The target is a bacterial DUF1415 domain-containing protein.

Target sequence: MVAQNQTIIDSCRQWVEKVIVGLNFCPFAKPVVESGKVSYSVVNERLLEHCLQALSDELKRLNDDVRVETSLLIYPVGFEAFDDYLELAGIADELLIEEGFEGVFQLATFHPDYCFEGQVYDDAANYTNRSPYPILHILREASVEKALESVANPDKIPNRNIEFARTKGLDEMKALLADCKRT

Starting minibinder sequence: RPISPFLRRLLPRVREALRRWDAGEDDLATVKRKVVSGGSRVKELFSIFDFISPVTLLRRIAPVLERYFAEN

Computed backbone of the complex, before any changes:
Amino acid sequence: MVAQNQTIIDSCRQWVEKVIVGLNFCPFAKPVVESGKVSYSVVNERLLEHCLQALSDELKRLNDDVRVETSLLIYPVGFEAFDDYLELAGIADELLIEEGFEGVFQLATFHPDYCFEGQVYDDAANYTNRSPYPILHILREASVEKALESVANPDKIPNRNIEFARTKGLDEMKALLADCKRT
Amino acid sequence: RPISPFLRRLLPRVREALRRWDAGEDDLATVKRKVVSGGSRVKELFSIFDFISPVTLLRRIAPVLERYFAEN
Repeated sequence: MVAQNQTIIDSCRQWVEKVIVGLNFCPFAKPVVESGKVSYSVVNERLLEHCLQALSDELKRLNDDVRVETSLLIYPVGFEAFDDYLELAGIADELLIEEGFEGVFQLATFHPDYCFEGQVYDDAANYTNRSPYPILHILREASVEKALESVANPDKIPNRNIEFARTKGLDEMKALLADCKRT
Repeated sequence: RPISPFLRRLLPRVREALRRWDAGEDDLATVKRKVVSGGSRVKELFSIFDFISPVTLLRRIAPVLERYFAEN
């Protein structure tokens, strides 16, 4: 269990470093990653209530500990289907509001089979959000606001990411993600 | 840890949001505000609604919650 968790965490950390930071899909990520302020946690639960409890606990932990800038909750079991993951993510957004964290935290979504609405599954652009495992990423809204103030053209980031991934091509994006899954 | 009371409150909210949508009482932006934070001052990175319509999401969530209570 613990050794398997570390393998999962190492896979996701490589993905963040090599894909998210390495291909500049989130230009705000590099300083946070390099300062060691990213938390990675594996949620080995498949029941809805237990998965949501893990999120609730992590939101409270981040609220109490500003030394952790951001957190990735990794859900390796029970959410292999993208639609099941989206259902969890939608309910998770509601839980965040219910617990009073609207305006404080927000969730970003990542999944191995992520598919943007209106895009075909084999669109290379989907790889901006295809992670080794299903992830709920907890971001501090204050940190996002600060990061956006320092970016000249933040509205161009999504289109830049799409064009970059499509130019790199499906086979290369697949290979990069597959390399992150090595145990 | 009382996640179950939250889920119990969520189901009727989801059902009411869908009822209002089906009746033409709410537009899509209003449905989004009733289910997910629409009052944030900061743009969300990779918001779920960039990838799925709020109505489609609610239609998926309702049976999940219904099954949860049938099993528990």

All structures and binding outcomes here are computational predictions, not measurements.

## Design 1: Arg60 to Asn

Problem: The starting binder is our first reference. Its Arg60, in helix 3, rests against target Asp83 and Glu87, forming a salt bridge with Asp83. Is it correct to say that Arg60 to Asn outperforms the reference?

Solution: Incorrect; it is predicted to underperform badly, and no reliable binding pose emerges. Short, neutral asparagine probably lacks the reach and charge this acidic patch favors.

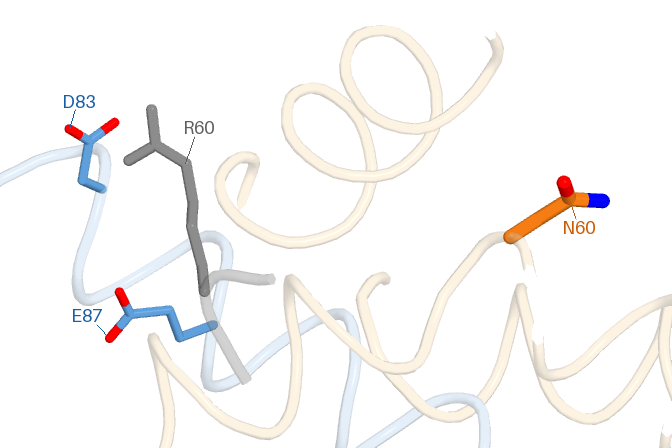
Arg60 (gray) to Asn (orange), overlaid on the reference pose, with target Asp83 and Glu87 in blue. Each close-up shows one of several predicted models, with close polar atoms joined by dashes; the text goes by what most predictions agree on, which may be fewer bonds.

## Design 2: Ile3 to Lys

Problem: Binder Ile3, in helix 1, nestles among target Glu49, Leu52, Gln53 and Leu95. State how Ile3 to Lys alters the interaction.

Solution: The predicted interaction is greatly diminished, and the binder cannot be placed with confidence. Burying a charge between two leucines is likely costly.

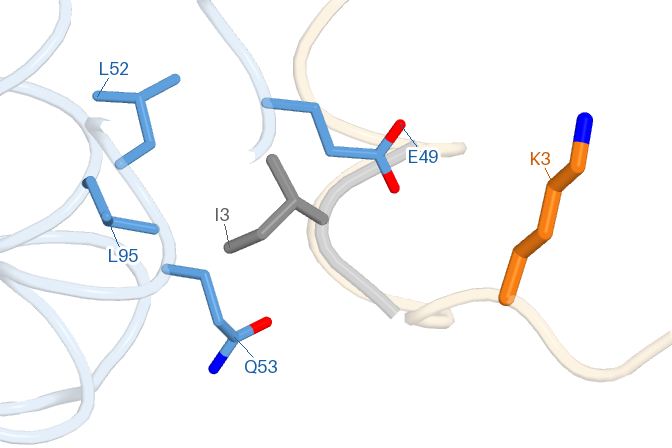
Ile3 to Lys, overlaid on the reference pose, with target Glu49, Leu52, Gln53 and Leu95.

## Design 3: Phe6 to Arg

Problem: Binder Phe6, in helix 1, lies against target Ile91, Glu94, Leu95 and Glu98. If we mutate Phe6 to Arg, do we lose affinity?

Solution: Yes, predicted affinity falls sharply, leaving no dependable pose. The nearby glutamates apparently cannot compensate for losing an aromatic ring against Ile91 and Leu95.

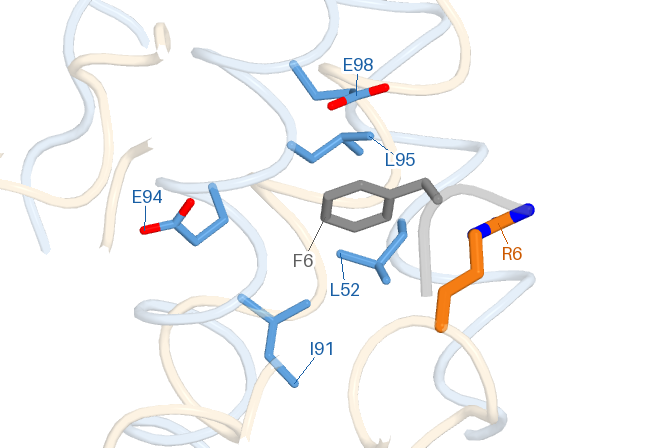
Phe6 to Arg, overlaid on the reference pose, with target Leu52, Ile91, Glu94, Leu95 and Glu98.

## Design 4: Arg1 to Ser

Problem: At the binder's N-terminus, Arg1 touches target Gln53 and forms a salt bridge with Asp57. How does Arg1 to Ser stack up against the reference?

Solution: Ahead of it in predicted binding, so this becomes the reference. Ser1 hydrogen-bonds to target Glu49. Elsewhere, binder Lys43 meets target Gln106 and binder Asp50 gains a backbone hydrogen bond with target Glu117, while contacts with target Glu145 and Gly90 are lost. A small polar terminus may let the binder settle more favorably.

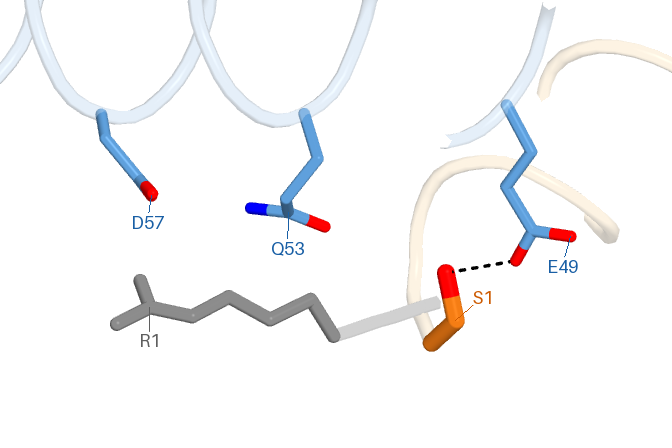
Arg1 to Ser, with target Glu49, Gln53 and Asp57.

## Design 5: Leu45 to Met

Problem: Binder loop residue Leu45 only grazes target Pro158. Does Leu45 to Met make a better binder?

Solution: No, the two are predicted to be on par, so the reference stays. Methionine leans on target Ile157, seemingly exchanging one modest hydrophobic contact for another.

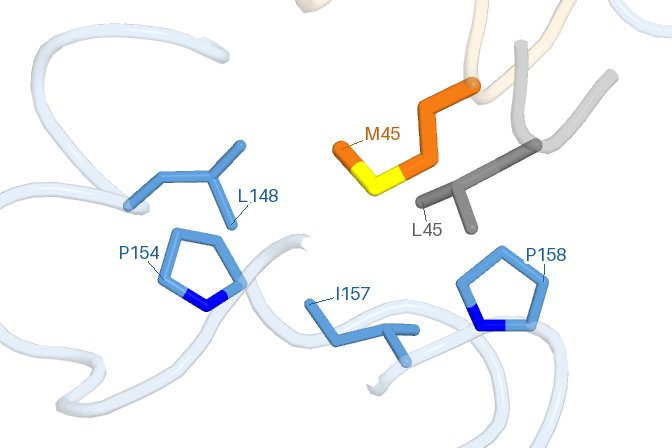
Leu45 to Met, with target Leu148, Pro154, Ile157 and Pro158.

## Design 6: Ile61 to Asn

Problem: Binder Ile61, in helix 3, covers target Gly90 and Ile91. Could Ile61 to Asn give a tighter hold?

Solution: No, the modelled hold is far looser. Asn61 finds no consistent partner, the pose shifts, and binder Lys43 and Ile48 lose contacts. A polar amide probably suits this nonpolar patch poorly.

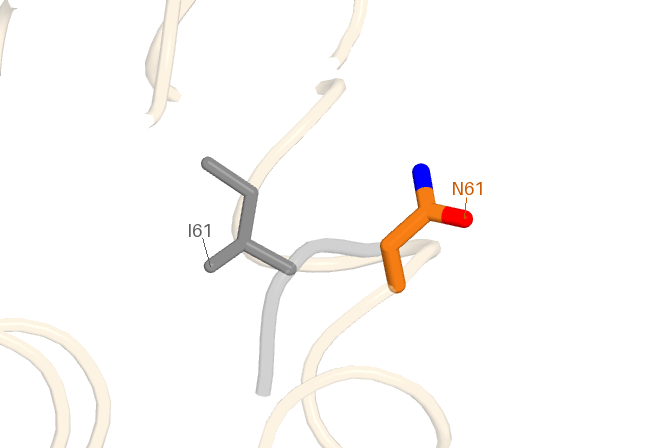
Ile61 to Asn, with the reference binder overlaid on the new pose.

## Design 7: Val36 to Trp

Problem: Binder loop residue Val36 hydrogen-bonds through its backbone to target Glu94. Is it correct to say that Val36 to Trp outperforms the reference?

Solution: Correct; it is predicted to bind better and becomes the reference. Trp36 lies across target Asp93 and Glu94 and hydrogen-bonds to the backbone of Gly90. Binder Val42 regains target Glu145, while binder Lys43 leaves target Gln106. The indole likely helps by combining a broad surface with a hydrogen-bond donor.

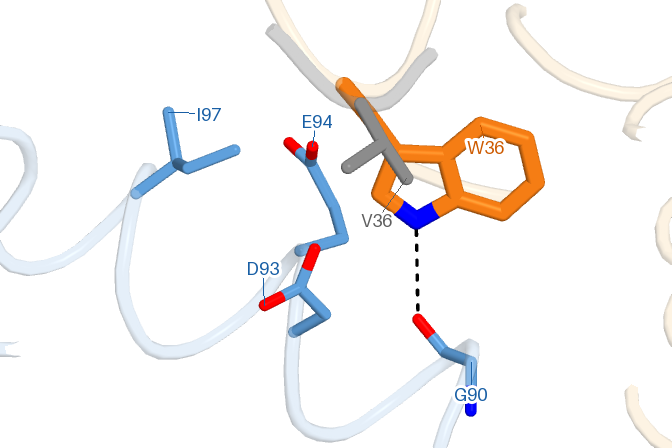
Val36 to Trp, with target Gly90, Asp93, Glu94 and Ile97.

## Design 8: Val35 to Met

Problem: Binder Val35, in helix 2, brushes target Glu94. State how Val35 to Met alters the interaction.

Solution: The computed interaction is essentially unaltered, and valine stays. Methionine only skims target Glu94 and Ile97, so its extra length probably buries little surface.

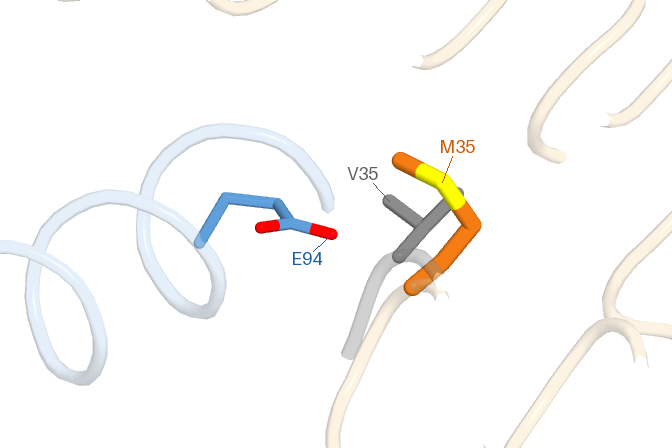
Val35 to Met, with target Glu94.

## Design 9: Ser37 to Gly

Problem: Binder loop residue Ser37 lightly touches target Ile97 and Glu102. If we mutate Ser37 to Gly, do we lose affinity?

Solution: No, predicted affinity is kept, and the reference stands. Glycine makes similarly faint contacts, and binder Phe46 picks up target Val144. The serine side chain appears to contribute little.

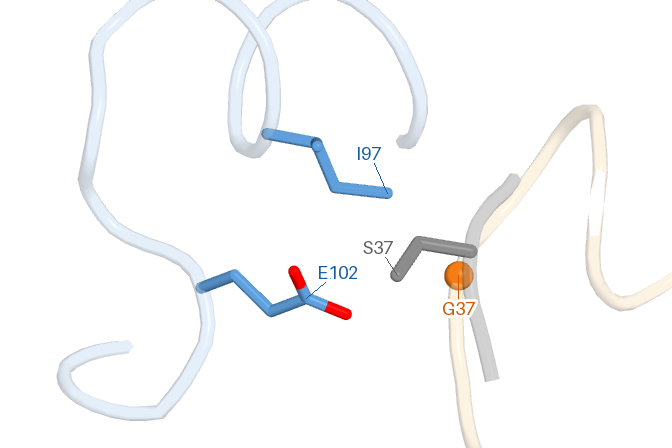
Ser37 to Gly, with target Ile97 and Glu102.

## Design 10: Phe6 to Tyr

Problem: Binder Phe6 sits among target Ile91, Glu94, Leu95 and Glu98. How does Phe6 to Tyr compare with the reference?

Solution: Roughly level in predicted binding, so phenylalanine stays. Tyrosine keeps those contacts and adds hydrogen bonds to Glu94 and the backbones of Ile91 and Leu95. These may only repay the cost of stripping water from its hydroxyl.

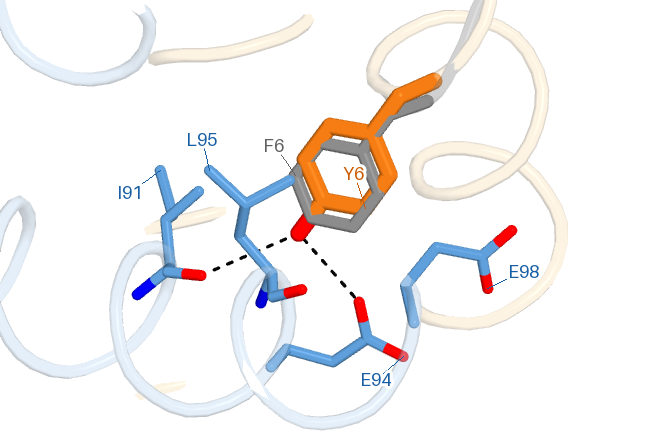
Phe6 to Tyr, with target Ile91, Glu94, Leu95 and Glu98.

## Design 11: Phe51 to Ala

Problem: Binder loop residue Phe51 presses against target Tyr114 and Phe116. Is the Phe51 to Ala version a better binder?

Solution: Yes, it is predicted to be the better binder and becomes the reference. Ala51 contacts target Phe82 and Tyr114, and the backbone of binder Phe46 gains hydrogen bonding to target Thr109. Removing the bulky ring may let the loop sit closer.

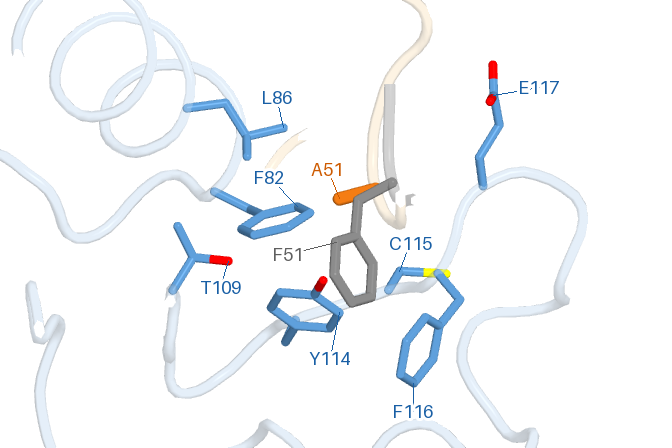
Phe51 to Ala, with target residues including Phe82, Thr109, Tyr114 and Phe116.

## Design 12: Arg13 to Lys

Problem: Binder Arg13, in helix 1, forms a salt bridge with target Glu94. Could Arg13 to Lys tighten the hold?

Solution: No, the expected hold stays similar, and arginine remains. Lysine forms the same bridge, suggesting that either positive side chain serves.

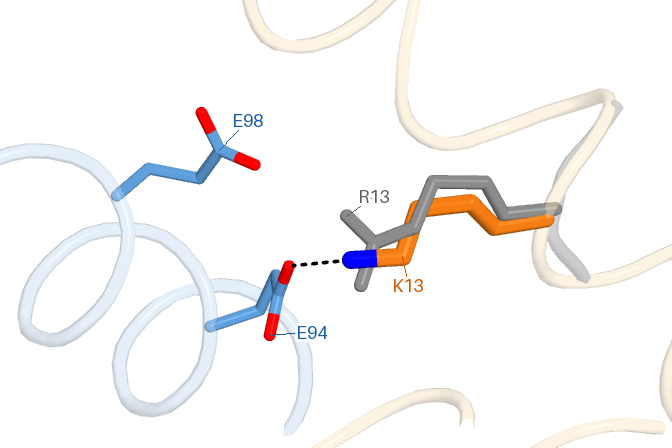
Arg13 to Lys, with target Glu94 and Glu98.

## Design 13: Ser4 to Ala

Problem: Binder Ser4, in helix 1, scarcely reaches target Glu49. Is it correct to say that Ser4 to Ala outperforms the reference?

Solution: Incorrect; predicted performance is on par, and serine stays. Alanine's contact with Glu49 is just as marginal, so the hydroxyl seems dispensable.

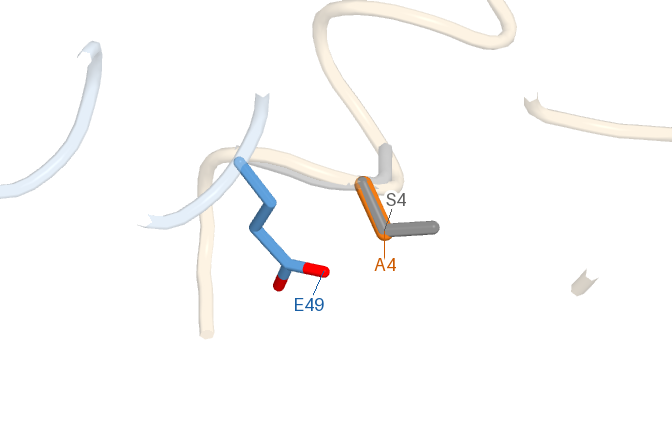
Ser4 to Ala, with target Glu49.

## Design 14: Ser1 to Thr

Problem: In the current reference, binder Ser1 hydrogen-bonds to target Gln53. State how Ser1 to Thr alters the interaction.

Solution: Its predicted strength is about the same, so serine remains. Thr1 touches target Glu99 and bonds to it through its own backbone, while the backbone of binder Gly38 hydrogen-bonds to target Glu102. The terminus appears adaptable, accepting either small polar residue.

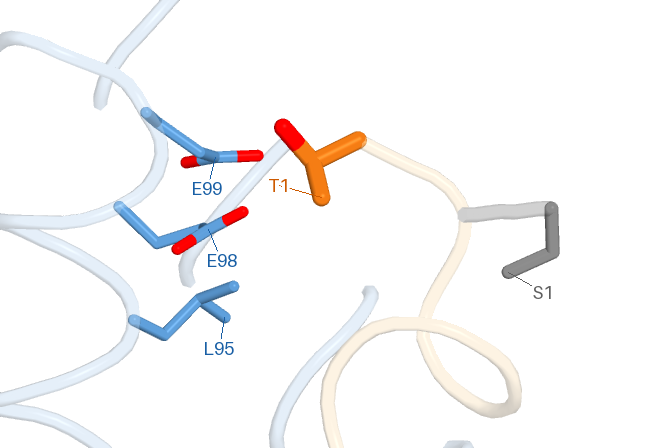
Ser1 to Thr, with the reference binder overlaid on the new pose beside target Leu95, Glu98 and Glu99.

## Design 15: Arg60 to Lys

Problem: Binder Arg60 now forms salt bridges with both target Asp83 and Glu87. If we mutate Arg60 to Lys, do we lose affinity?

Solution: No, computed affinity is kept, and the reference stands. Lysine touches both acids but bridges only Asp83, while the backbone of binder Lys43 hydrogen-bonds to target Gln106. Given the asparagine result, length and positive charge seem to be what matter.

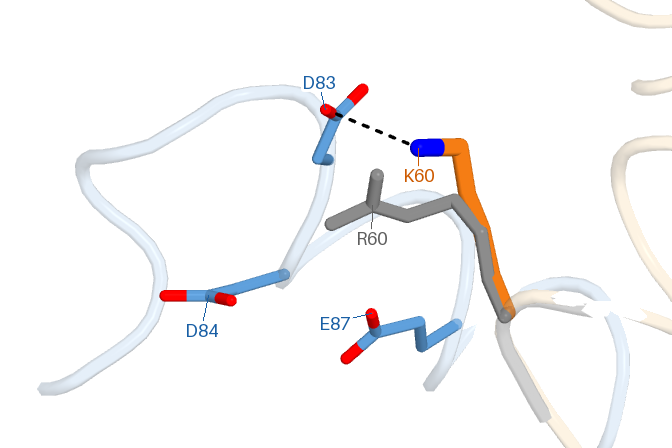
Arg60 to Lys, with target Asp83, Asp84 and Glu87.

## Design 16: Phe6 to Tyr

Problem: With Ala51 now in the binder, its Phe6 still contacts target Ile91, Glu94, Leu95 and Glu98. How does Phe6 to Tyr stack up against this reference?

Solution: Roughly level again in predicted binding, so the mutation is not kept. Tyrosine repeats its earlier packing and hydrogen bonds, and binder Leu57 meets target Gly90. The ring, rather than the hydroxyl, likely does the work.

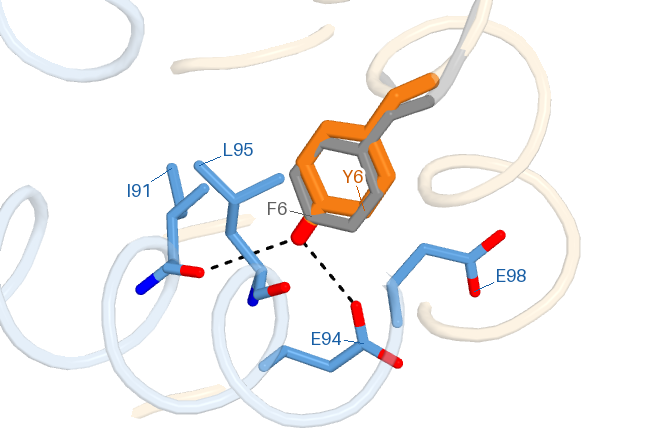
Phe6 to Tyr, beside target Ile91, Glu94, Leu95 and Glu98.

## What the predictions favor

The best design combines Arg1 to Ser, Val36 to Trp and Phe51 to Ala. It is predicted to bind far better than the start, with a confidently modelled interface.

Final sequence: SPISPFLRRLLPRVREALRRWDAGEDDLATVKRKVWSGGSRVKELFSIFDAISPVTLLRRIAPVLERYFAEN

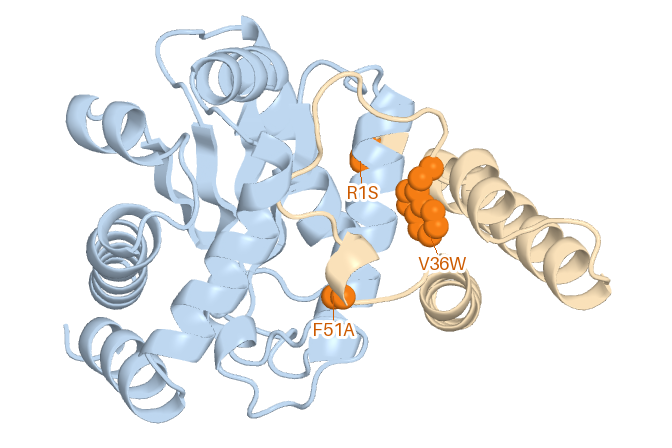
The final complex, with the target pale blue, the binder pale orange and the mutated side chains as orange spheres.

The predictions favor hydrophobic binder residues against target Leu52, Gly90, Ile91 and Leu95: isoleucine at positions 3 and 61, and an aromatic ring at 6. They also favor arginine or lysine at binder position 60, facing target Asp83 and Glu87, and accept either at 13, facing target Glu94.

In the binder's loops, tryptophan is preferred at 36, alanine at 51 and a small polar residue at 1, while the backbone hydrogen-bonds to target Thr109 and Glu117. Binder positions 4, 35, 37 and 45 tolerate the mutations tried without benefit. The changes to avoid, judging by their large predicted losses, are a positive charge at 3 or 6, a polar amide at 61, and a short neutral side chain at 60.